# Nanobody variants against a Pseudomonadaceae Fic family protein

Target, a Fic family protein from Pseudomonadaceae: MRRMTGEHATPELMAFTGRSNRSKFREQVLAPLLALGLVETTIPDKPTSSKQRYRLTAAGRALQAEQGAAQD

Starting nanobody (numbered sequentially, not by an antibody scheme): QLQLVESGGGLVQAGGSMRLSCAASGSIRHYVSGWHRQAPGKQRELVAAIAGSRTYYDDSVKGRFTISRDNTKNTVYLQMNSLKVEDTAVYYCARTSLYDLYPLYWGQGTQVTVSS

Predicted starting complex, target first:
């Protein structure tokens, strides 16, 4: 039972992970997940908006469930 | 507990090929695996990633690099073809959990040097 169970803004996700550098967080954490189709934006209105929110896709939820089953 | 060990780096001439391996001490099947690189004086950047049947490649390496994995050997590979001098970097493998959205583990890195 961990962090991504709904919609999250970037500062919220950074707090979950203990990251303080927004550029490194985007490049090392978010970009691969978006590119792989495991995470999606939920407010697709303005690409430059700082209010953008993120959630797991169906594929992301399936993978997360497999990861959770492997943990004790 | 989990360890990631990269191997396969070295010196290669431009136009050549090289295969990197990342052996994990535990399962990789349900995780996001990736290769990143850091050239001198630059930030570490994502090169390729794989999760399930999904793959990603940075535009600078598309068509030249292929990421793959063998879940029975807990190993992730990066096949690098048509190498260029600008591919010179330390290459790191990483494994990420969707529970905390953070690379849980990094390898120590393997140097790839492409000479003309």
């Amino acid at each position: 039972m961990r962090r991504m169970t709904g919609e999250h803004a970037t500062p919220e996700l950074m707090a979950f992970t203990g990251r303080s550098n927004r550029s490194k967080f985007r490049e090392q954490v978010l970009a691969p997940l978006l590119a792989l189709g495991l995470v999606e934006t939920t407010i697709p209105d303005k690409p430059t908006s700082s209010k953008q929110r993120y959630r797991l896709t169906a594929a992301g939820r399936a993978l997360q469930a497999e990861q959770g089953a492997a943990q004790d | 507990q989990l360890q990631l060990v990269e191997s396969g780096g070295g010196l290669v001439q431009a136009g050549g090929s090289m295969r990197l391996s990342c052996a994990a001490s535990g399962s990789i099947r349900h995780y996001v695996s990736g290769w990143h690189r850091q050239a001198p004086g630059k930030q570490r950047e994502l090169v390729a990633a794989i999760a399930g049947s999904r793959t990603y490649y940075d535009d600078s390496v598309k068509g030249r690099f292929t990421i793959s994995r063998d879940n029975t050997k807990n190993t992730v590979y990066l096949q690098m073809n048509s190498l260029k001098v600008e591919d010179t970097a330390v290459y790191y493998c990483a494994r990420t959990s969707l529970y905390d959205l953070y690379p849980l583990y990094w390898g120590q890195g393997t140097q790839v040097t492409v000479s003309s």

All structures and binding changes here are computed predictions, not measurements.

## CDR1, CDR3 and the target's C-terminal helix

The first mutant, Y99K in CDR3, leaves predicted binding about the same. Tyrosine rests against target M1, Q64 and G68 and hydrogen-bonds to the Q64 backbone. Lysine lies along target Q67 and G68, with a backbone hydrogen bond to Q67, so one set of helix contacts may replace the other. The starting design remains the incumbent, the best so far and the basis for each new mutant.

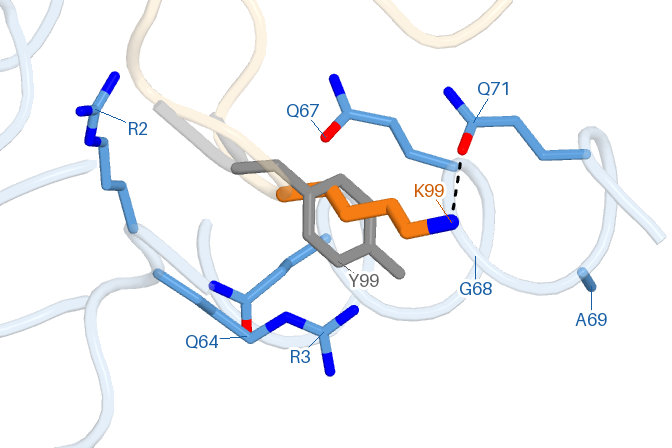
Y99K near target Q64, Q67 and G68, with the old side chain gray, the new one orange and target residues blue. In every panel, a dashed line is a polar contact in that particular model; only those that persist from model to model count as bonds in the text.

H30G in CDR1, paired with Y99F, makes no appreciable difference to the modelled interface. Glycine gives up histidine's hydrogen bond to target E66, but binder R29 forms a salt bridge there. F99 loses the bond to the target Q64 backbone and pairs its own backbone with target R3. These exchanges plausibly cancel.

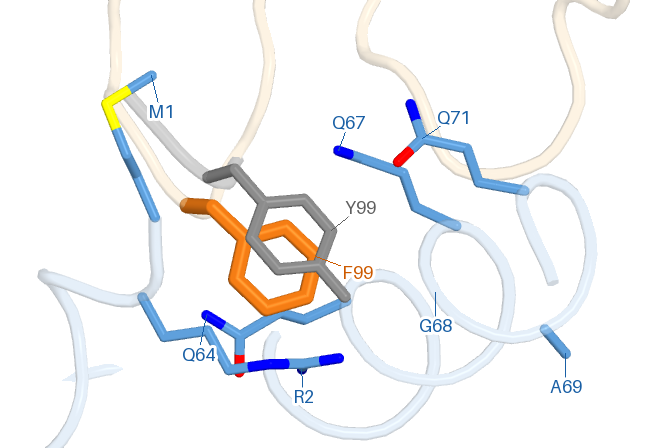
Y99F with target M1, R2, Q64 and Q67.

With Y31N in CDR1, predicted binding holds steady. Tyrosine leans on target Q67, which the shorter asparagine only grazes. The nanobody shifts, separating its H30 from target E66 while bringing its V32 against target L33 and its R54 against target A59.

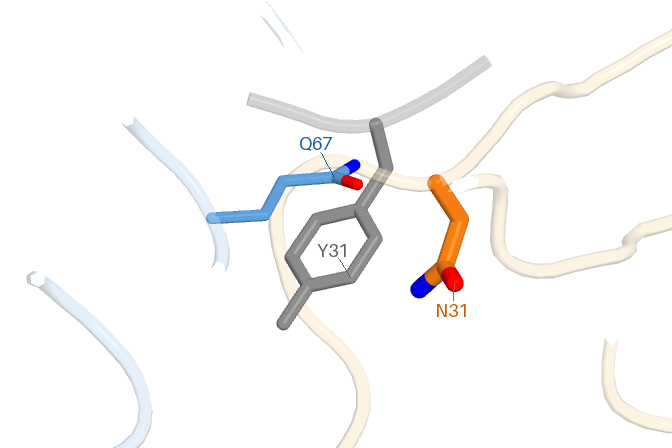
Y31N beside target Q67.

L98Y in CDR3 is predicted to weaken binding. Leucine sits among target L33, G60, L63 and Q64, a largely hydrophobic pocket between helices. The mutant cannot be placed reliably, so its contacts are unknown, but a longer, rigid ring with a polar tip probably fits this space poorly.

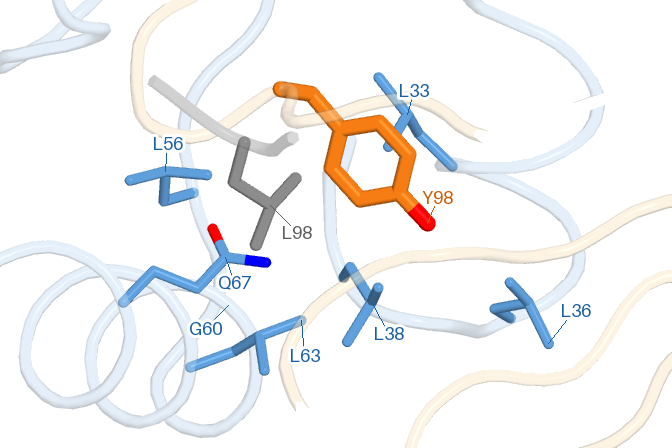
L98Y among target L33, L38, L56, G60 and L63.

L104Q, further along CDR3, improves the modelled interface and becomes the incumbent. Neither leucine nor glutamine holds a steady target contact here, and elsewhere binder H30 loses its packing against target Q67. The contacts do not explain the gain.

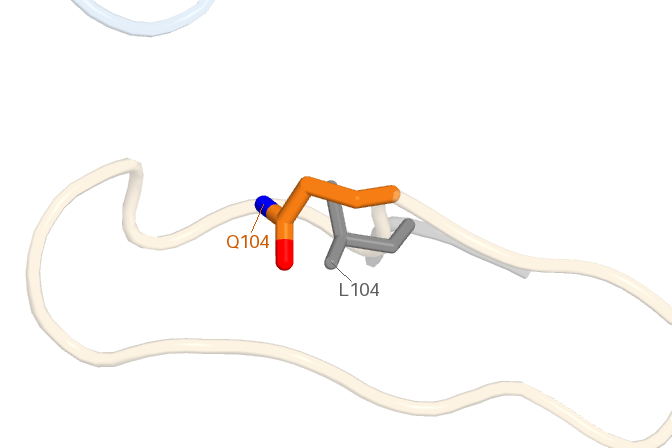
L104Q, with no target residue close enough to draw.

Combining H30A with Y99F has little effect on predicted binding. Alanine retains the contact with target E66 and the backbone hydrogen bond to Q67, while binder R29 gains a salt bridge to target E66. F99 trades tyrosine's bond to target Q64 for backbone pairing with target R3 and M4. The histidine ring and tyrosine hydroxyl appear dispensable in this setting.

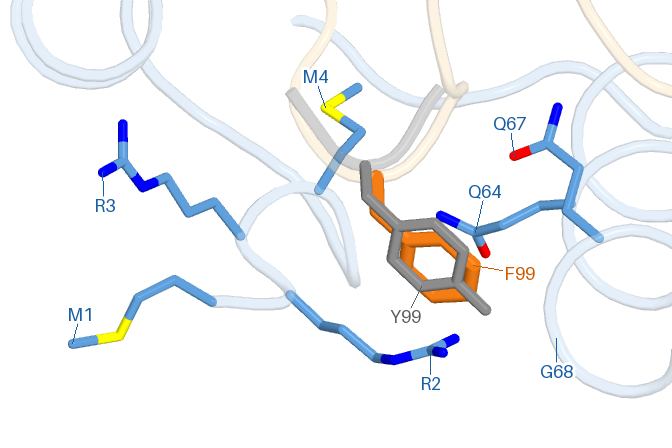
Y99F with target R2, R3, M4, Q64 and G68.

S97L in CDR3 leaves the modelled interface level with the incumbent's. Leucine lies against target Q67, which serine only brushes, and binder T96 gains a backbone hydrogen bond to the same residue. Binder Y31 loses its contact there, suggesting that contacts around this glutamine are merely redistributed.

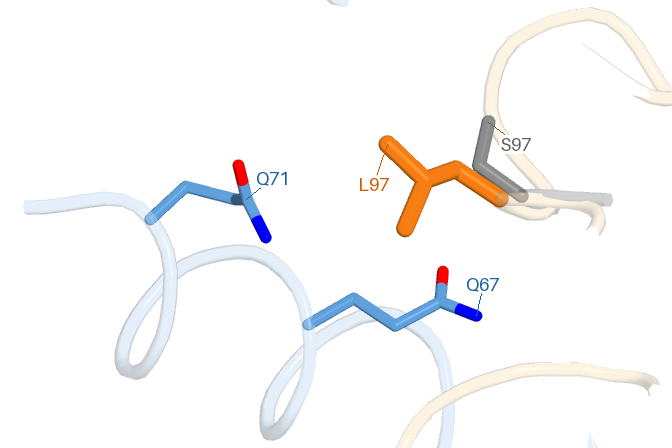
S97L beside target Q67 and Q71.

## The leucine patch and the target's N-terminal region

With V32W in CDR1, the modelled interface deteriorates sharply. Valine sits at the fringe of target L36 and L38, and no dependable binding arrangement emerges for tryptophan. Although these neighbors are hydrophobic, there is probably too little room for an indole ring.

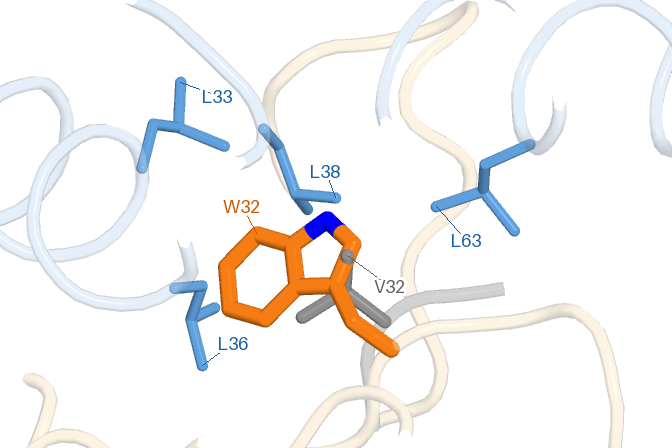
V32W facing target L33, L36, L38 and L63.

Y102N and P103D together in CDR3 are predicted to strengthen binding, and both join L104Q in the incumbent. Y102 touches target T17, R19 and V29, whereas N102 keeps only T17. Position 103 has no stable target contact before or after. Elsewhere, binder V32, L46 and A49 gain contacts with target L33, A31 and L36 respectively, while losses include the salt bridge from binder E45 to target K24. Removing a bulky ring and a proline may let the nanobody settle against the hydrophobic helix, but neither edit can be credited alone.

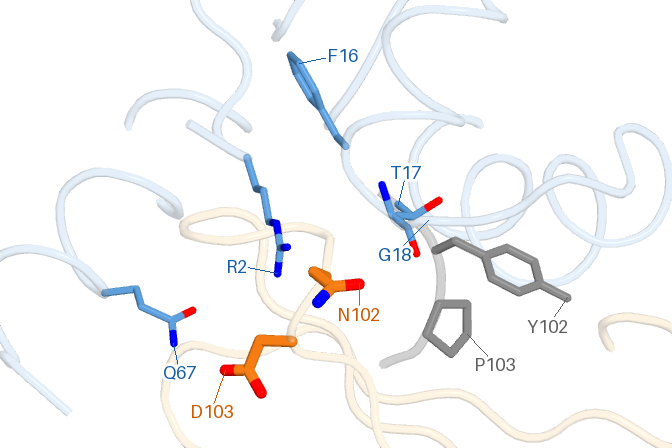
Y102N and P103D near target R2, F16 and T17, with the old binder laid onto the new pose.

## The polar rim around target R3 and Q67

On this incumbent, H30G with Y99F is predicted to weaken binding. Glycine loses the hydrogen bond to target E66 and scarcely reaches the helix. Phenylalanine keeps tyrosine's packing against target R3, Q67 and G68 and adds Q71, but loses the hydrogen bond to R3. The same pair is neutral in the starting design, where new bonds accompany the losses. Their absence here may account for the difference.

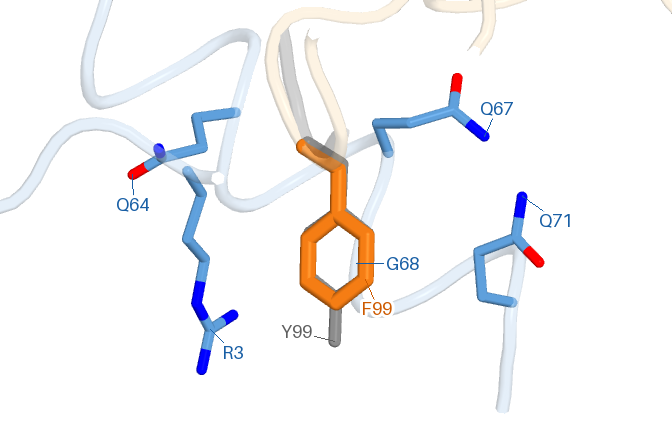
Y99F with target R3, Q67, G68 and Q71.

Pairing H30G with the CDR3 edit D100N leaves predicted binding essentially unchanged. Glycine again loses target E66, though it makes a backbone hydrogen bond to Q67. N100 lies against target R2, which aspartate hardly reaches, and binder Y99 and L101 pick up target Q64 and F16 respectively. These additions may offset the missing histidine.

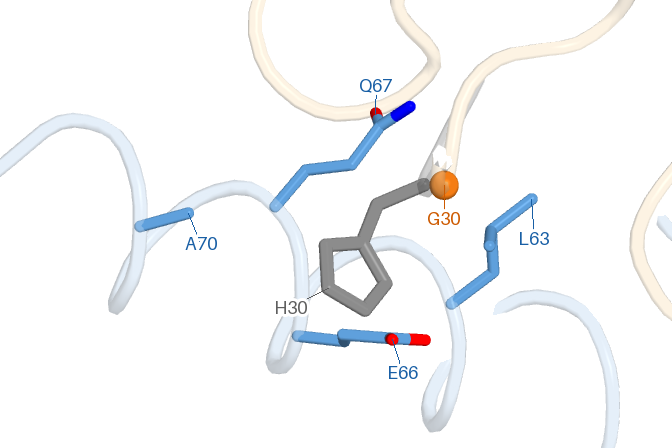
H30G beside target L63, E66, Q67 and A70.

R54K in CDR2 plus Y99R neither improves nor worsens the modelled interface. Lysine keeps arginine's packing against target L36 and A59 without its hydrogen bond to the L36 backbone. R99 puts a positive charge near target R3, where tyrosine offers a hydrogen bond, but its new bond to target Q71 may compensate.

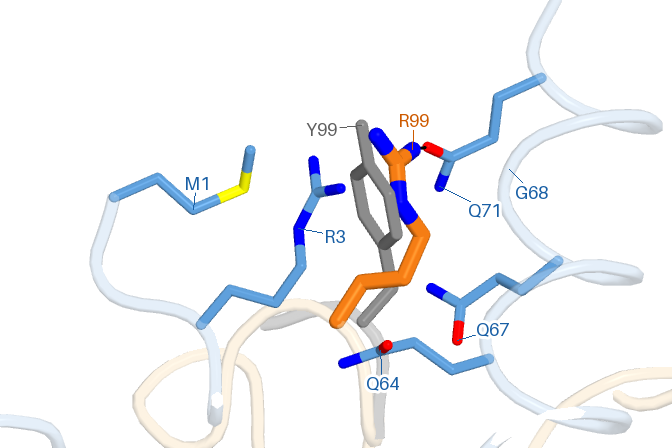
Y99R near target R3, Q64, Q67 and Q71.

## The hydrophobic face and the loop beside target T17

The mutant carrying R54L and L98W is predicted to bind far more weakly. In the incumbent, R54 hydrogen-bonds to the target L36 backbone, and L98 nestles among target L33, L38, L56, G60 and L63. The mutant has no trustworthy placement. A leucine side chain cannot supply that hydrogen bond, and tryptophan probably overfills the pocket, consistent with L98Y, though the two effects cannot be separated.

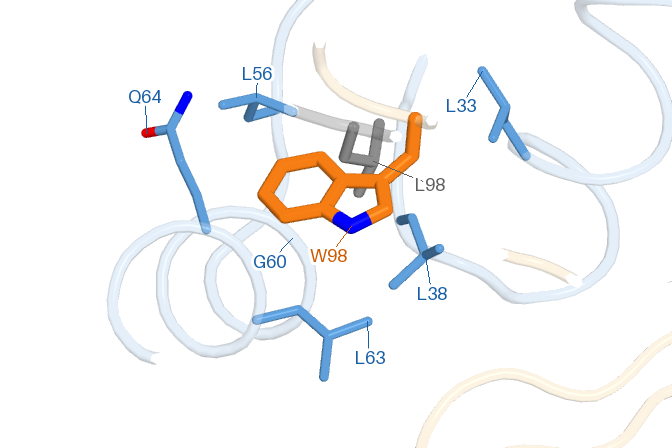
L98W among target L33, L38, L56, G60 and L63.

V32M with the CDR3 edit L101K makes the modelled interface deteriorate markedly. Methionine extends valine's contact with target L33 to P32 and L36. Lysine loses leucine's packing against target M4 and its backbone pairing with R2, and only skims target F16, T17 and G18. Crowding at binder position 32, a charge at the formerly hydrophobic position 101, or both could be responsible.

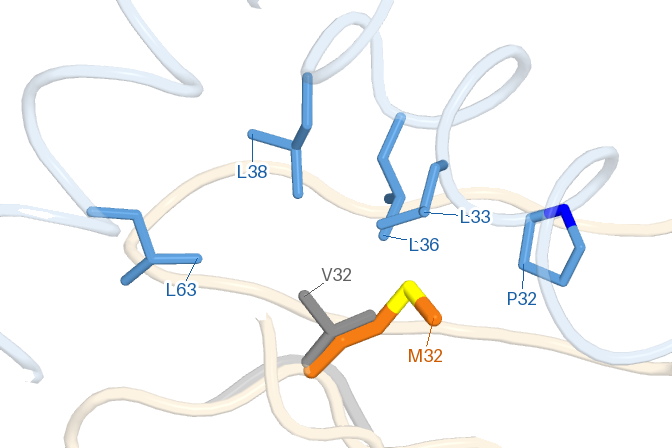
V32M facing target P32, L33 and L36.

A49H in CDR2 is about neutral for predicted binding. Histidine keeps alanine's contact with target L36 and also reaches P32. Binder Y56 gains target L36, while binder L101 loses target M4. The site seems to accommodate a larger residue without rewarding it.

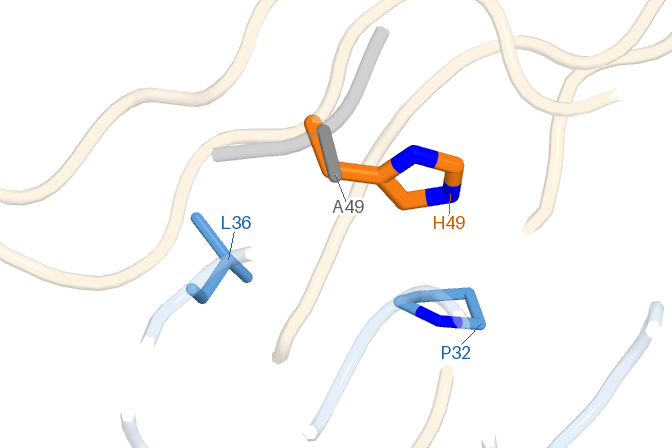
A49H beside target P32 and L36.

T96L in CDR3 is predicted to strengthen binding and is carried into the incumbent. Threonine has no lasting target contact, whereas leucine rests on target P32, whose nonpolar ring suits an aliphatic partner. Binder L101 now meets target F16 and T17, and framework H36 meets target Q28, although binder H30, V32 and N102 each give up a contact. Better coverage of hydrophobic surface is a likely reason for the gain.

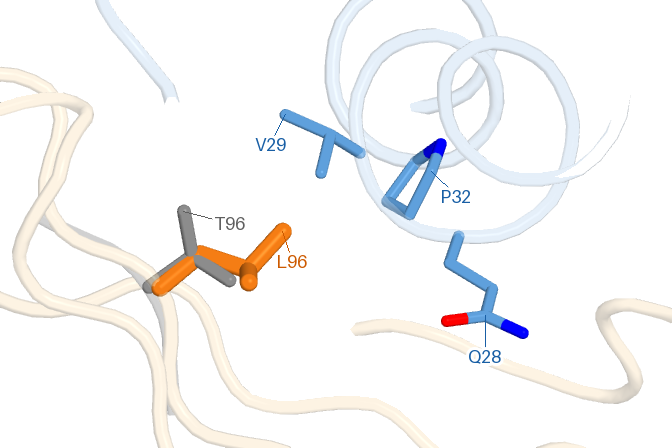
T96L with target Q28, V29 and P32.

With N102T in CDR3, the modelled interface deteriorates. Threonine keeps the contact with target R2 and adds T17, but lacks asparagine's backbone pairing with target F16. Binder L96 moves from target P32 to V29 and L33, and binder Q104 switches its hydrogen bond from the backbone of target T17 to that of Q28. A beta-branched residue may favor a less suitable loop shape.

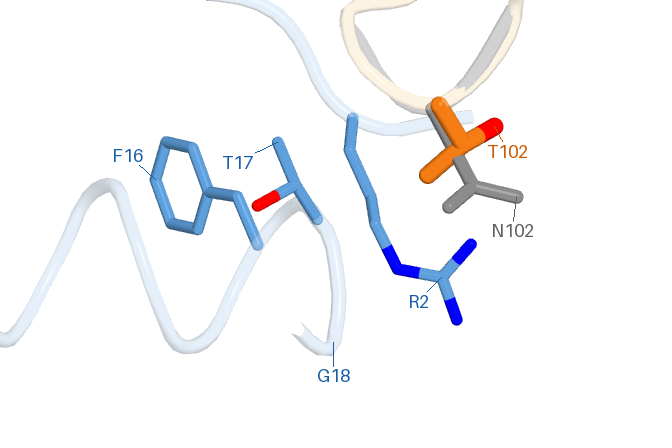
N102T near target R2, F16, T17 and G18.

## The whole interface

The best design carries T96L, Y102N, P103D and L104Q, all in CDR3. Its interface is modelled with confidence, and it is predicted to bind far more strongly than the start.

Final nanobody: QLQLVESGGGLVQAGGSMRLSCAASGSIRHYVSGWHRQAPGKQRELVAAIAGSRTYYDDSVKGRFTISRDNTKNTVYLQMNSLKVEDTAVYYCARLSLYDLNDQYWGQGTQVTVSS

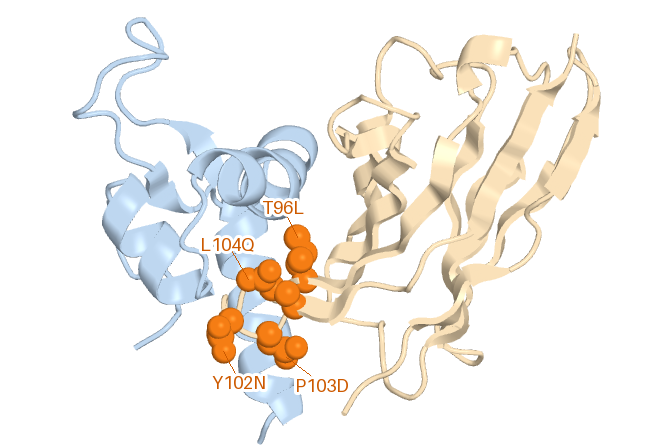
The final complex, with the target pale blue, the binder pale orange and side chains that differ from the start as orange spheres.

The predictions favor medium-sized aliphatic side chains against this target's hydrophobic surfaces. Binder L98 fills the pocket lined by target L33, L38, L56, G60 and L63, binder L96 covers target P32, and binder L101 meets target F16 and T17. The nanobody's L46, A49, R54 and Y56 extend the packing along target A31 to L36.

At binder positions 102 to 104, the predictions favor the polar run of asparagine, aspartate and glutamine. In the final model, N102 pairs its backbone with target F16 and Q104 hydrogen-bonds to target T17 and R19, while the contribution of D103 is unresolved. Binder positions 30, 31, 97 and 99, around target Q67, are more permissive, although no replacement tried there improves predicted binding.

The predictions argue against aromatic rings at binder position 98, tryptophan at 32, threonine in place of N102, and V32M combined with L101K. Once N102 and D103 are present, they also disfavor making H30G and Y99F together, which strips hydrogen bonds from the polar rim.